Target, a HEPN domain-containing protein from Paenibacillus: MVEIKERLLVLKMHEDVCYSICLYMLQCETMACEAAKAALYNLMKCDSFFVEDSHTKSILLRKESMKCALQLVKLKS

Starting antibody Fv: VH: QVQLQQSGAELSKPGASVKMSCKASGYNFKVGDIHWIKQRPGQGLEWIGYILLYDGGTEYNQNFKDKATLTADKSSSTAYMELSSLTSEDSAVYYCARHLVPLDYWGQGTTLTVSS VL: DIQLTQSPSSLAVSAGDNVTMSCKSSQSLSSKDSPFHSLAWYQQKPGQSPKLLIYWASRRESGVPDRFTGSGSGTDFTLTISRVQVEDLAIYYCHQDRGSTTFGGGTKLEIK

Backbone model:
Amino acid sequence: MVEIKERLLVLKMHEDVCYSICLYMLQCETMACEAAKAALYNLMKCDSFFVEDSHTKSILLRKESMKCALQLVKLKS
Amino acid sequence: QVQLQQSGAELSKPGASVKMSCKASGYNFKVGDIHWIKQRPGQGLEWIGYILLYDGGTEYNQNFKDKATLTADKSSSTAYMELSSLTSEDSAVYYCARHLVPLDYWGQGTTLTVSS
Amino acid sequence: DIQLTQSPSSLAVSAGDNVTMSCKSSQSLSSKDSPFHSLAWYQQKPGQSPKLLIYWASRRESGVPDRFTGSGSGTDFTLTISRVQVEDLAIYYCHQDRGSTTFGGGTKLEIK
Repeated sequence: MVEIKERLLVLKMHEDVCYSICLYMLQCETMACEAAKAALYNLMKCDSFFVEDSHTKSILLRKESMKCALQLVKLKS
Repeated sequence: QVQLQQSGAELSKPGASVKMSCKASGYNFKVGDIHWIKQRPGQGLEWIGYILLYDGGTEYNQNFKDKATLTADKSSSTAYMELSSLTSEDSAVYYCARHLVPLDYWGQGTTLTVSS
Repeated sequence: DIQLTQSPSSLAVSAGDNVTMSCKSSQSLSSKDSPFHSLAWYQQKPGQSPKLLIYWASRRESGVPDRFTGSGSGTDFTLTISRVQVEDLAIYYCHQDRGSTTFGGGTKLEIK
């Protein structure tokens, strides 16, 4: 089990990538920030994310970031 | 503006090694992966591998595992690819490309010629 | 591994024509937990590097003219170019990145 402090450190390493994916999709900094926060929150609760290798982490990060960005577009459109 | 500037053309002999570079500007280099793609004259695009810039993790096409080595230097915002044990089959244009969502920005390519 | 088969391998048309080209994948590029089709289209003009046109099967990249349209789902995908212009002379590649990365063999478009 990965401790909460370690999880927060890992998520901080991925903040910029998550935000950048959301910004690419949304083309709006305010919406991108909102979507990225949602994605990081969901990943904080995903146990497998913290124990996977770099390749699998990258896939999970991208999938969650894109999902949250799309959900935000649907809710606000 | 995002740019990927690749190093200049290389002329090498069989059996040698070559290291080419891909310098990124206009964005946070830690964001996104750098992919490398091979294109022989008159041929299609062949994926070599990528490097994750936030932790240095790499993945390779199985056909390139013993051929290519990917590295990066965050302080200079530069990705590198080294090709070893060169043969004439390695003569090609090599592209680097940023992978954020798709491969959205590509370098101009580095031409490698391996002469016998 | 996912294989991408493009057709036709080449075609020649007159300026102003509409053209359609196909990309078929050996496996579905959609899934229950991902509403996105991991399929992109790239244009490579003579002597140039590839340029992104379309991602997620149908989303046009910023700055790409609206005469370029991507469509399709699952295993069958299409790039359509309406009112083809002389500068559209290129090879067009489809690309998928679900897991590993794969390119199609390309479709060469020539303008008469």

The site was helical, running from Met13 to Met25 and from Ser54 to Leu70 of the target. The heavy chain (HC) placed CDR-H3 against Ile21, Tyr24 and Arg62, and CDR-H2 by His14, Ser54 and His55. The light chain (LC) covered Met25, Met66 and Leu70. Numbering is sequential along each chain, rather than by an antibody scheme. All structures and binding effects here were computed, and would take experiments to confirm.

The first design, HC Gly32Ala + Asp55Glu, had higher predicted affinity than the starting antibody and became the parent. Asp55 had hydrogen bonded to the target's Ser54. Glutamate, one carbon longer, kept that bond, added another to His14 and packed against both, so reach may have helped. Ala32 made no steady contact, and HC Asn28 lost its bond to the target's Asp16. The two mutations' contributions could not be separated.

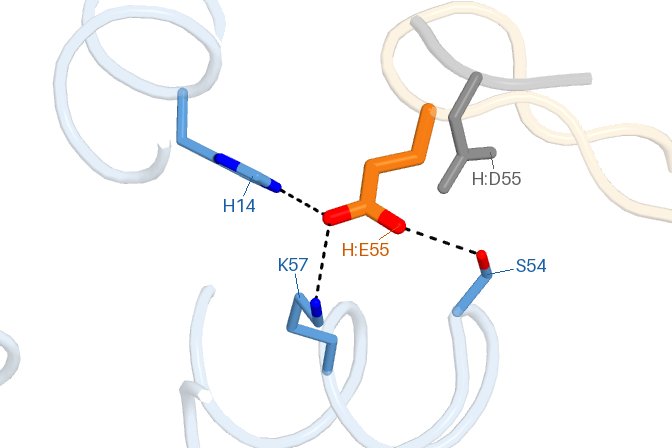
HC Asp55Glu beside His14, Ser54 and Lys57, with the old side chain gray, the new one orange and target residues blue. These views use one predicted model apiece and draw its polar contacts as dashes; some don't hold up in repeat predictions, and the text doesn't count them.

With HC Tyr54Ile + Asp104Tyr, predicted affinity was far lower. In the parent, Tyr54 lay against the target's His14, Val17 and Leu61, and Asp104 against Tyr24. The mutations removed a broad ring at one spot and put one in place of a small acid at the other. No reliable complex emerged to show which mattered.

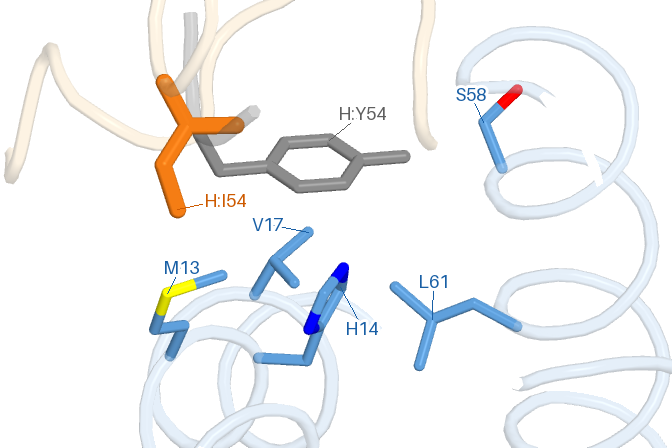
HC Tyr54Ile, laid onto the parent's pose, near target Met13, His14, Val17, Ser58 and Leu61.

HC Leu100Met + Asp104Leu also lowered predicted affinity sharply. Leu100 had nestled against the target's Ser20, Ile21 and Tyr24, with a backbone hydrogen bond to Arg62. Methionine is more flexible, and leucine at 104 lacks aspartate's polar tip, but the model could not place this antibody with confidence, leaving the cause open.

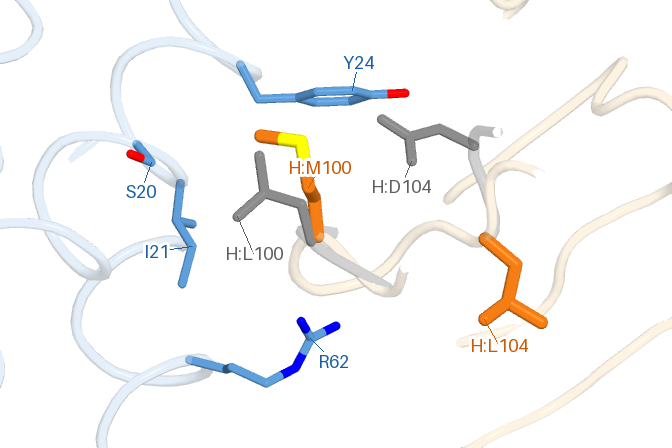
HC Leu100Met + Asp104Leu, laid onto the parent's pose, with target Ser20, Ile21, Tyr24 and Arg62.

HC Leu100Ile raised predicted affinity and was carried forward. Isoleucine retained the packing on the target's Ile21 and Tyr24 and the backbone bond to Arg62, while the contact with Ser20 dropped away. The contacts did not explain the gain. Isoleucine branches closer to the backbone, which perhaps suited the loop's shape.

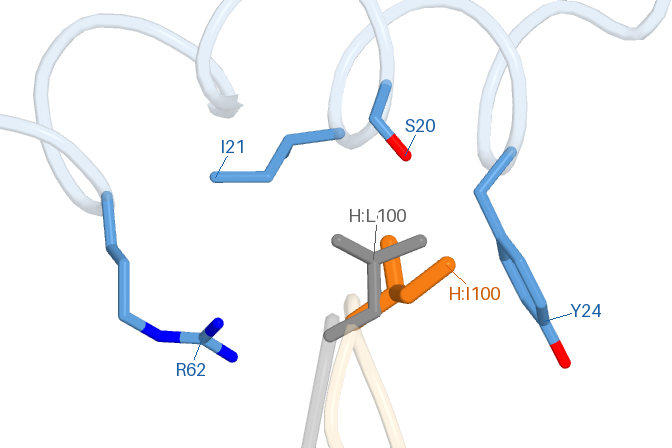
HC Leu100Ile among target Ser20, Ile21, Tyr24 and Arg62.

Predicted affinity was lower for HC Glu55Asp + LC Tyr55Arg. The shorter HC acid still bonded to the target's Ser54 but no longer reached His14. LC Arg55 preserved the framework tyrosine's packing on Tyr24 and added a hydrogen bond to it. Nearby, however, HC Val101 lost contact with Ile21, and LC Arg59 lost its bond to the backbone of Met25. The new bond apparently did not offset these losses.

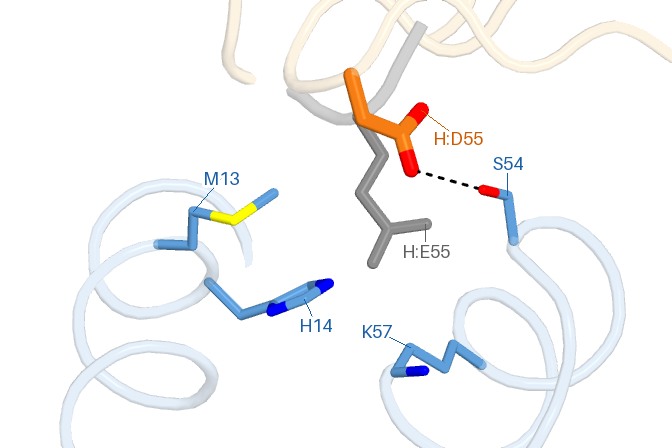
HC Glu55Asp with target Met13, His14, Ser54 and Lys57.

HC Pro102Ile + LC Ser31Asp + LC His37Gln also came in below the parent in predicted affinity. Pro102 had rested on the target's Tyr24, which isoleucine only grazed, and HC Val101 lost its backbone bond to Arg62. LC Asp31 gained a salt bridge to Lys63, while LC position 37 made no steady contact either way. Proline restricts the backbone, so removing it may have loosened CDR-H3 at a cost greater than an added charge pair could repay.

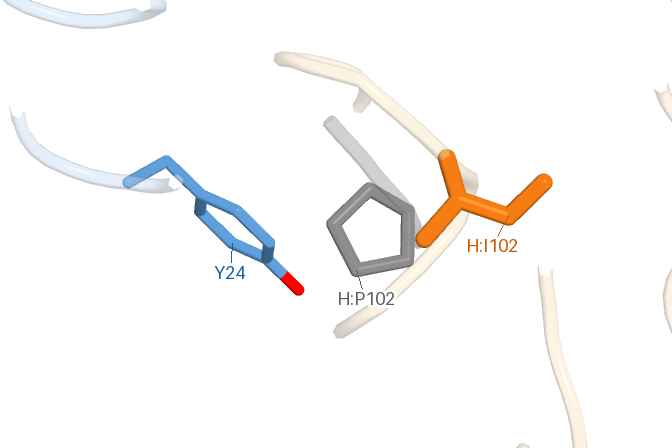
HC Pro102Ile next to target Tyr24.

For HC Tyr54Phe + Ile100Glu + Pro102Ser, predicted affinity fell steeply, and no dependable pose was found. Phenylalanine lacked the hydroxyl with which Tyr54 had bonded to the target's Ser58. Glutamate brought a charge to where Ile100 had met Ile21 and Tyr24, and serine replaced the proline ring on Tyr24. Burying an acid is costly, making Glu100 a plausible suspect, though it was not tested alone.

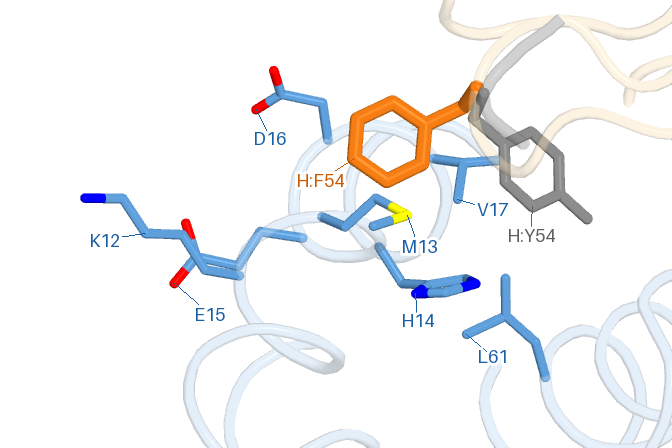
HC Tyr54Phe, laid onto the parent's pose, near target Lys12 through Val17 and Leu61.

LC Ser34Ile left predicted affinity about the same, and the parent was kept. Serine and isoleucine both packed against the target's Lys63, so the extra hydrophobic bulk found no new partner.

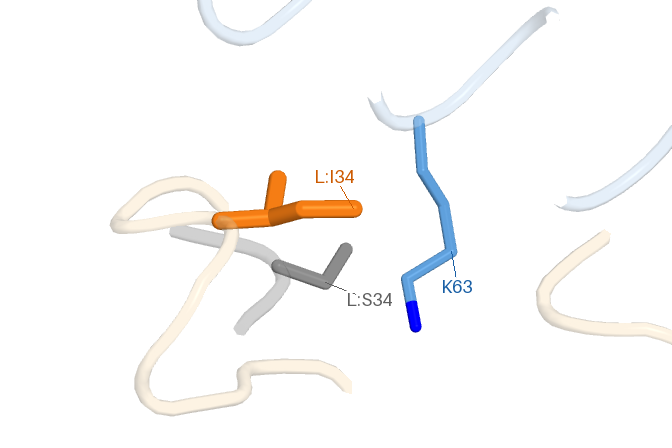
LC Ser34Ile beside target Lys63.

HC Leu52Met + HC Tyr54His + LC Glu61Phe gave higher predicted affinity and became the new parent. Met52 kept leucine's contact with the target's Ser54 and traded Ser58 for His55. His54 gave up tyrosine's contacts with Ser58 and Leu61, but still packed on His14 and Val17 and now hydrogen bonded to His14. LC Phe61 only brushed Tyr24, losing glutamate's hydrogen bond, while HC Asp104 gained a bond to that same tyrosine. The rearranged polar contacts may have helped, but no single mutation could be credited.

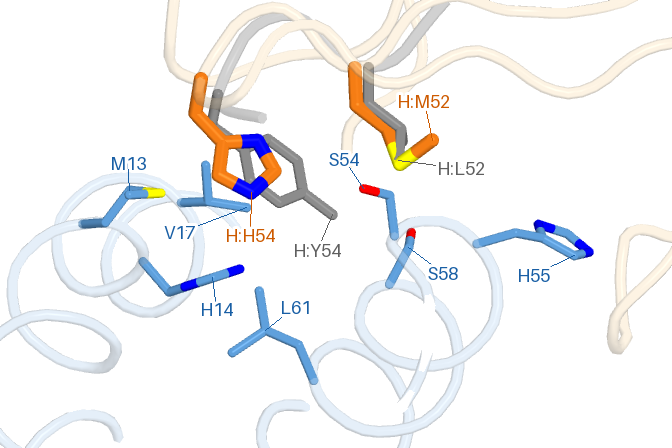
HC Tyr54His + Leu52Met with target His14, Val17, Ser54, His55 and their neighbors.

HC Asp104Ile on its own made predicted affinity much lower. Aspartate had both packed on and hydrogen bonded to the target's Tyr24. Isoleucine cannot make that side-chain bond, and the antibody shifted to a different pose, with Ile104 only skimming Glu29 and Cys33. This suggested that the small acid helped hold the original arrangement, and fitted the earlier losses in designs carrying tyrosine or leucine there.

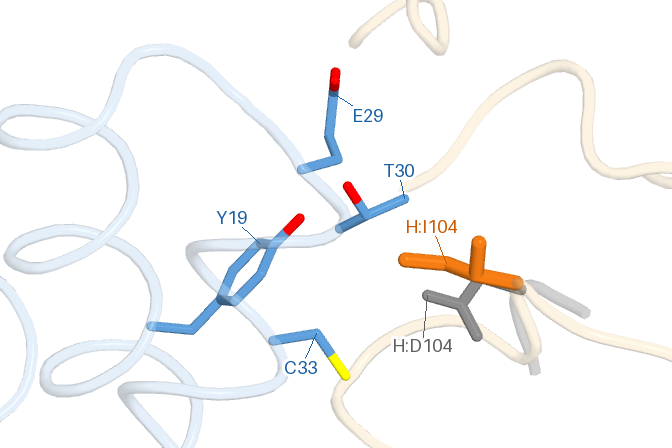
HC Asp104Ile, with the parent laid onto the new pose, near target Tyr19, Glu29, Thr30 and Cys33.

A large drop in predicted affinity followed HC His99Glu + LC Phe36Gln + LC Arg59Asn. Glu99 replaced histidine's hydrogen bond to the target's Arg62 with a salt bridge. But Gln36 lost phenylalanine's packing on Met66, Asn59 lost arginine's bond to the Met25 backbone, and HC His54 no longer bonded to His14. Arg62 already had an acidic partner in LC Asp97, so another may have added little against those losses.

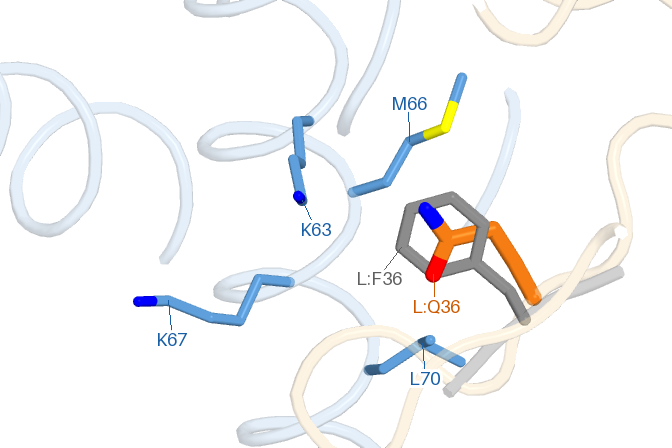
LC Phe36Gln with target Lys63, Met66, Lys67 and Leu70.

HC Ile100Glu + Pro102Thr was far below the parent in predicted affinity. Ile100 had been packing on the target's Ser20, Ile21 and Tyr24, and Pro102 on Tyr24. With no trustworthy pose, the new contacts were unknown. As before, making both positions polar probably suited this largely hydrophobic patch poorly.

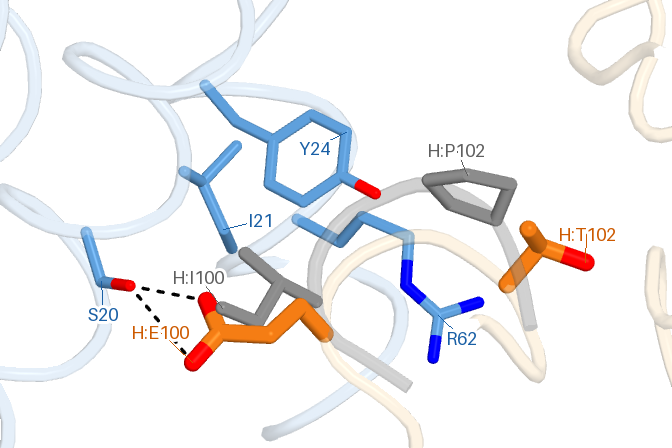
HC Ile100Glu + Pro102Thr with target Ser20, Ile21, Tyr24 and Arg62.

Predicted affinity was much lower with HC Pro102Met + LC Asp33Tyr + LC Gly99Thr too. The mutations removed the proline on the target's Tyr24, the acid paired with Lys63, and a glycine lying lightly against His55 and Ile59. Altered loop shape, lost charge or crowding could each have contributed, but the complex was too uncertain to tell.

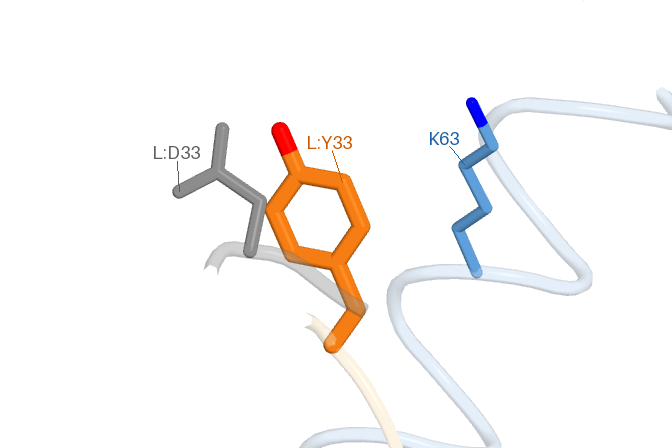
LC Asp33Tyr beside target Lys63.

HC Asp104Tyr + LC Phe61Tyr reduced predicted affinity greatly. The pose changed: Tyr104 had no steady contact to replace aspartate's hold on the target's Tyr24, and LC Tyr61 lay against Glu29, away from the Tyr24 that phenylalanine had brushed. The resemblance to HC Asp104Ile pointed to the missing aspartate as the likelier cause.

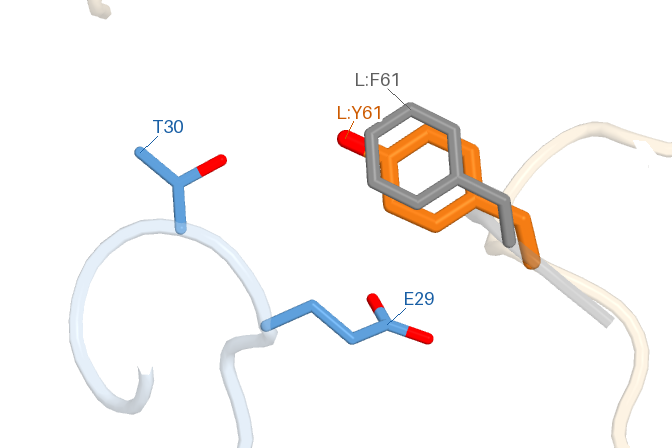
LC Phe61Tyr, with the parent laid onto the new pose, near target Glu29 and Thr30.

With HC Glu55Val + LC Pro35Asn, predicted affinity was higher, and both mutations were kept. Valine surrendered glutamate's hydrogen bonds to the target's His14 and Ser54 and packed on Met13 instead. LC Asn35 only grazed Leu70, where proline had packed. The glutamate bonds were therefore dispensable in this setting. A nonpolar contact may have served as well without the cost of stripping water from an acid, although the LC mutation could also have contributed.

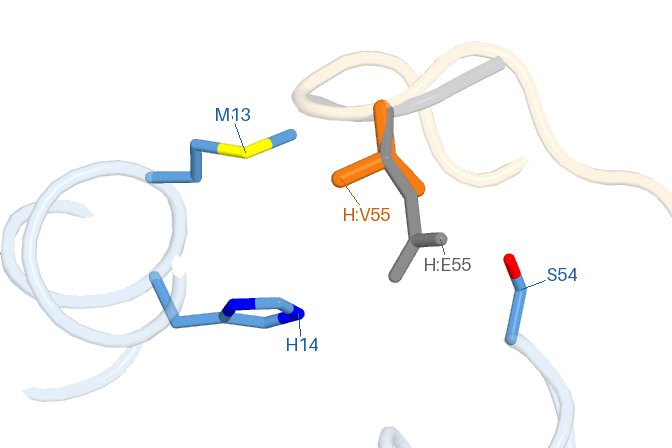
HC Glu55Val with target Met13, His14 and Ser54.

That design was the best overall, with a confidently modelled interface and far higher predicted affinity than the start. It carried HC Gly32Ala + Leu52Met + Tyr54His + Asp55Val + Leu100Ile and LC Pro35Asn + Glu61Phe.

Final antibody Fv: VH: QVQLQQSGAELSKPGASVKMSCKASGYNFKVADIHWIKQRPGQGLEWIGYIMLHVGGTEYNQNFKDKATLTADKSSSTAYMELSSLTSEDSAVYYCARHIVPLDYWGQGTTLTVSS VL: DIQLTQSPSSLAVSAGDNVTMSCKSSQSLSSKDSNFHSLAWYQQKPGQSPKLLIYWASRRFSGVPDRFTGSGSGTDFTLTISRVQVEDLAIYYCHQDRGSTTFGGGTKLEIK

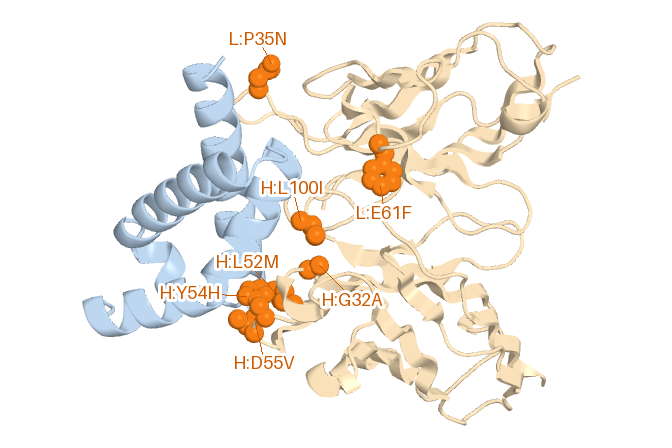
The final complex, with the target pale blue, the antibody pale orange and side chains that differ from the start as orange spheres.

For this target, the predictions favor a binder centered on Ile21, Tyr24 and Arg62. The clearest preferences, each from a single mutation, were isoleucine over leucine at HC 100 and aspartate over isoleucine at HC 104, where the acid bonded to Tyr24. HC Val101 and Pro102 supplied further compact, nonpolar packing, while HC His99, the CDR-H3 backbone and LC Asp97 surrounded Arg62 with polar partners.

Around that core, the best design used HC His54 to bond to the target's His14, hydrophobic HC Val55 on Met13, and HC Tyr50 and Met52 on His55. The LC aromatics Phe36, Tyr55 and Trp56 covered Met66, Tyr24, Met25 and Leu70, with LC Arg59 bonding to the Met25 backbone.

The predictions argue against bulky hydrophobic residues at HC 104. Less firmly, because these mutations came in groups, they disfavor an acid at HC 100, replacing HC Pro102, and accepting a new salt bridge at the expense of existing packing and backbone bonds.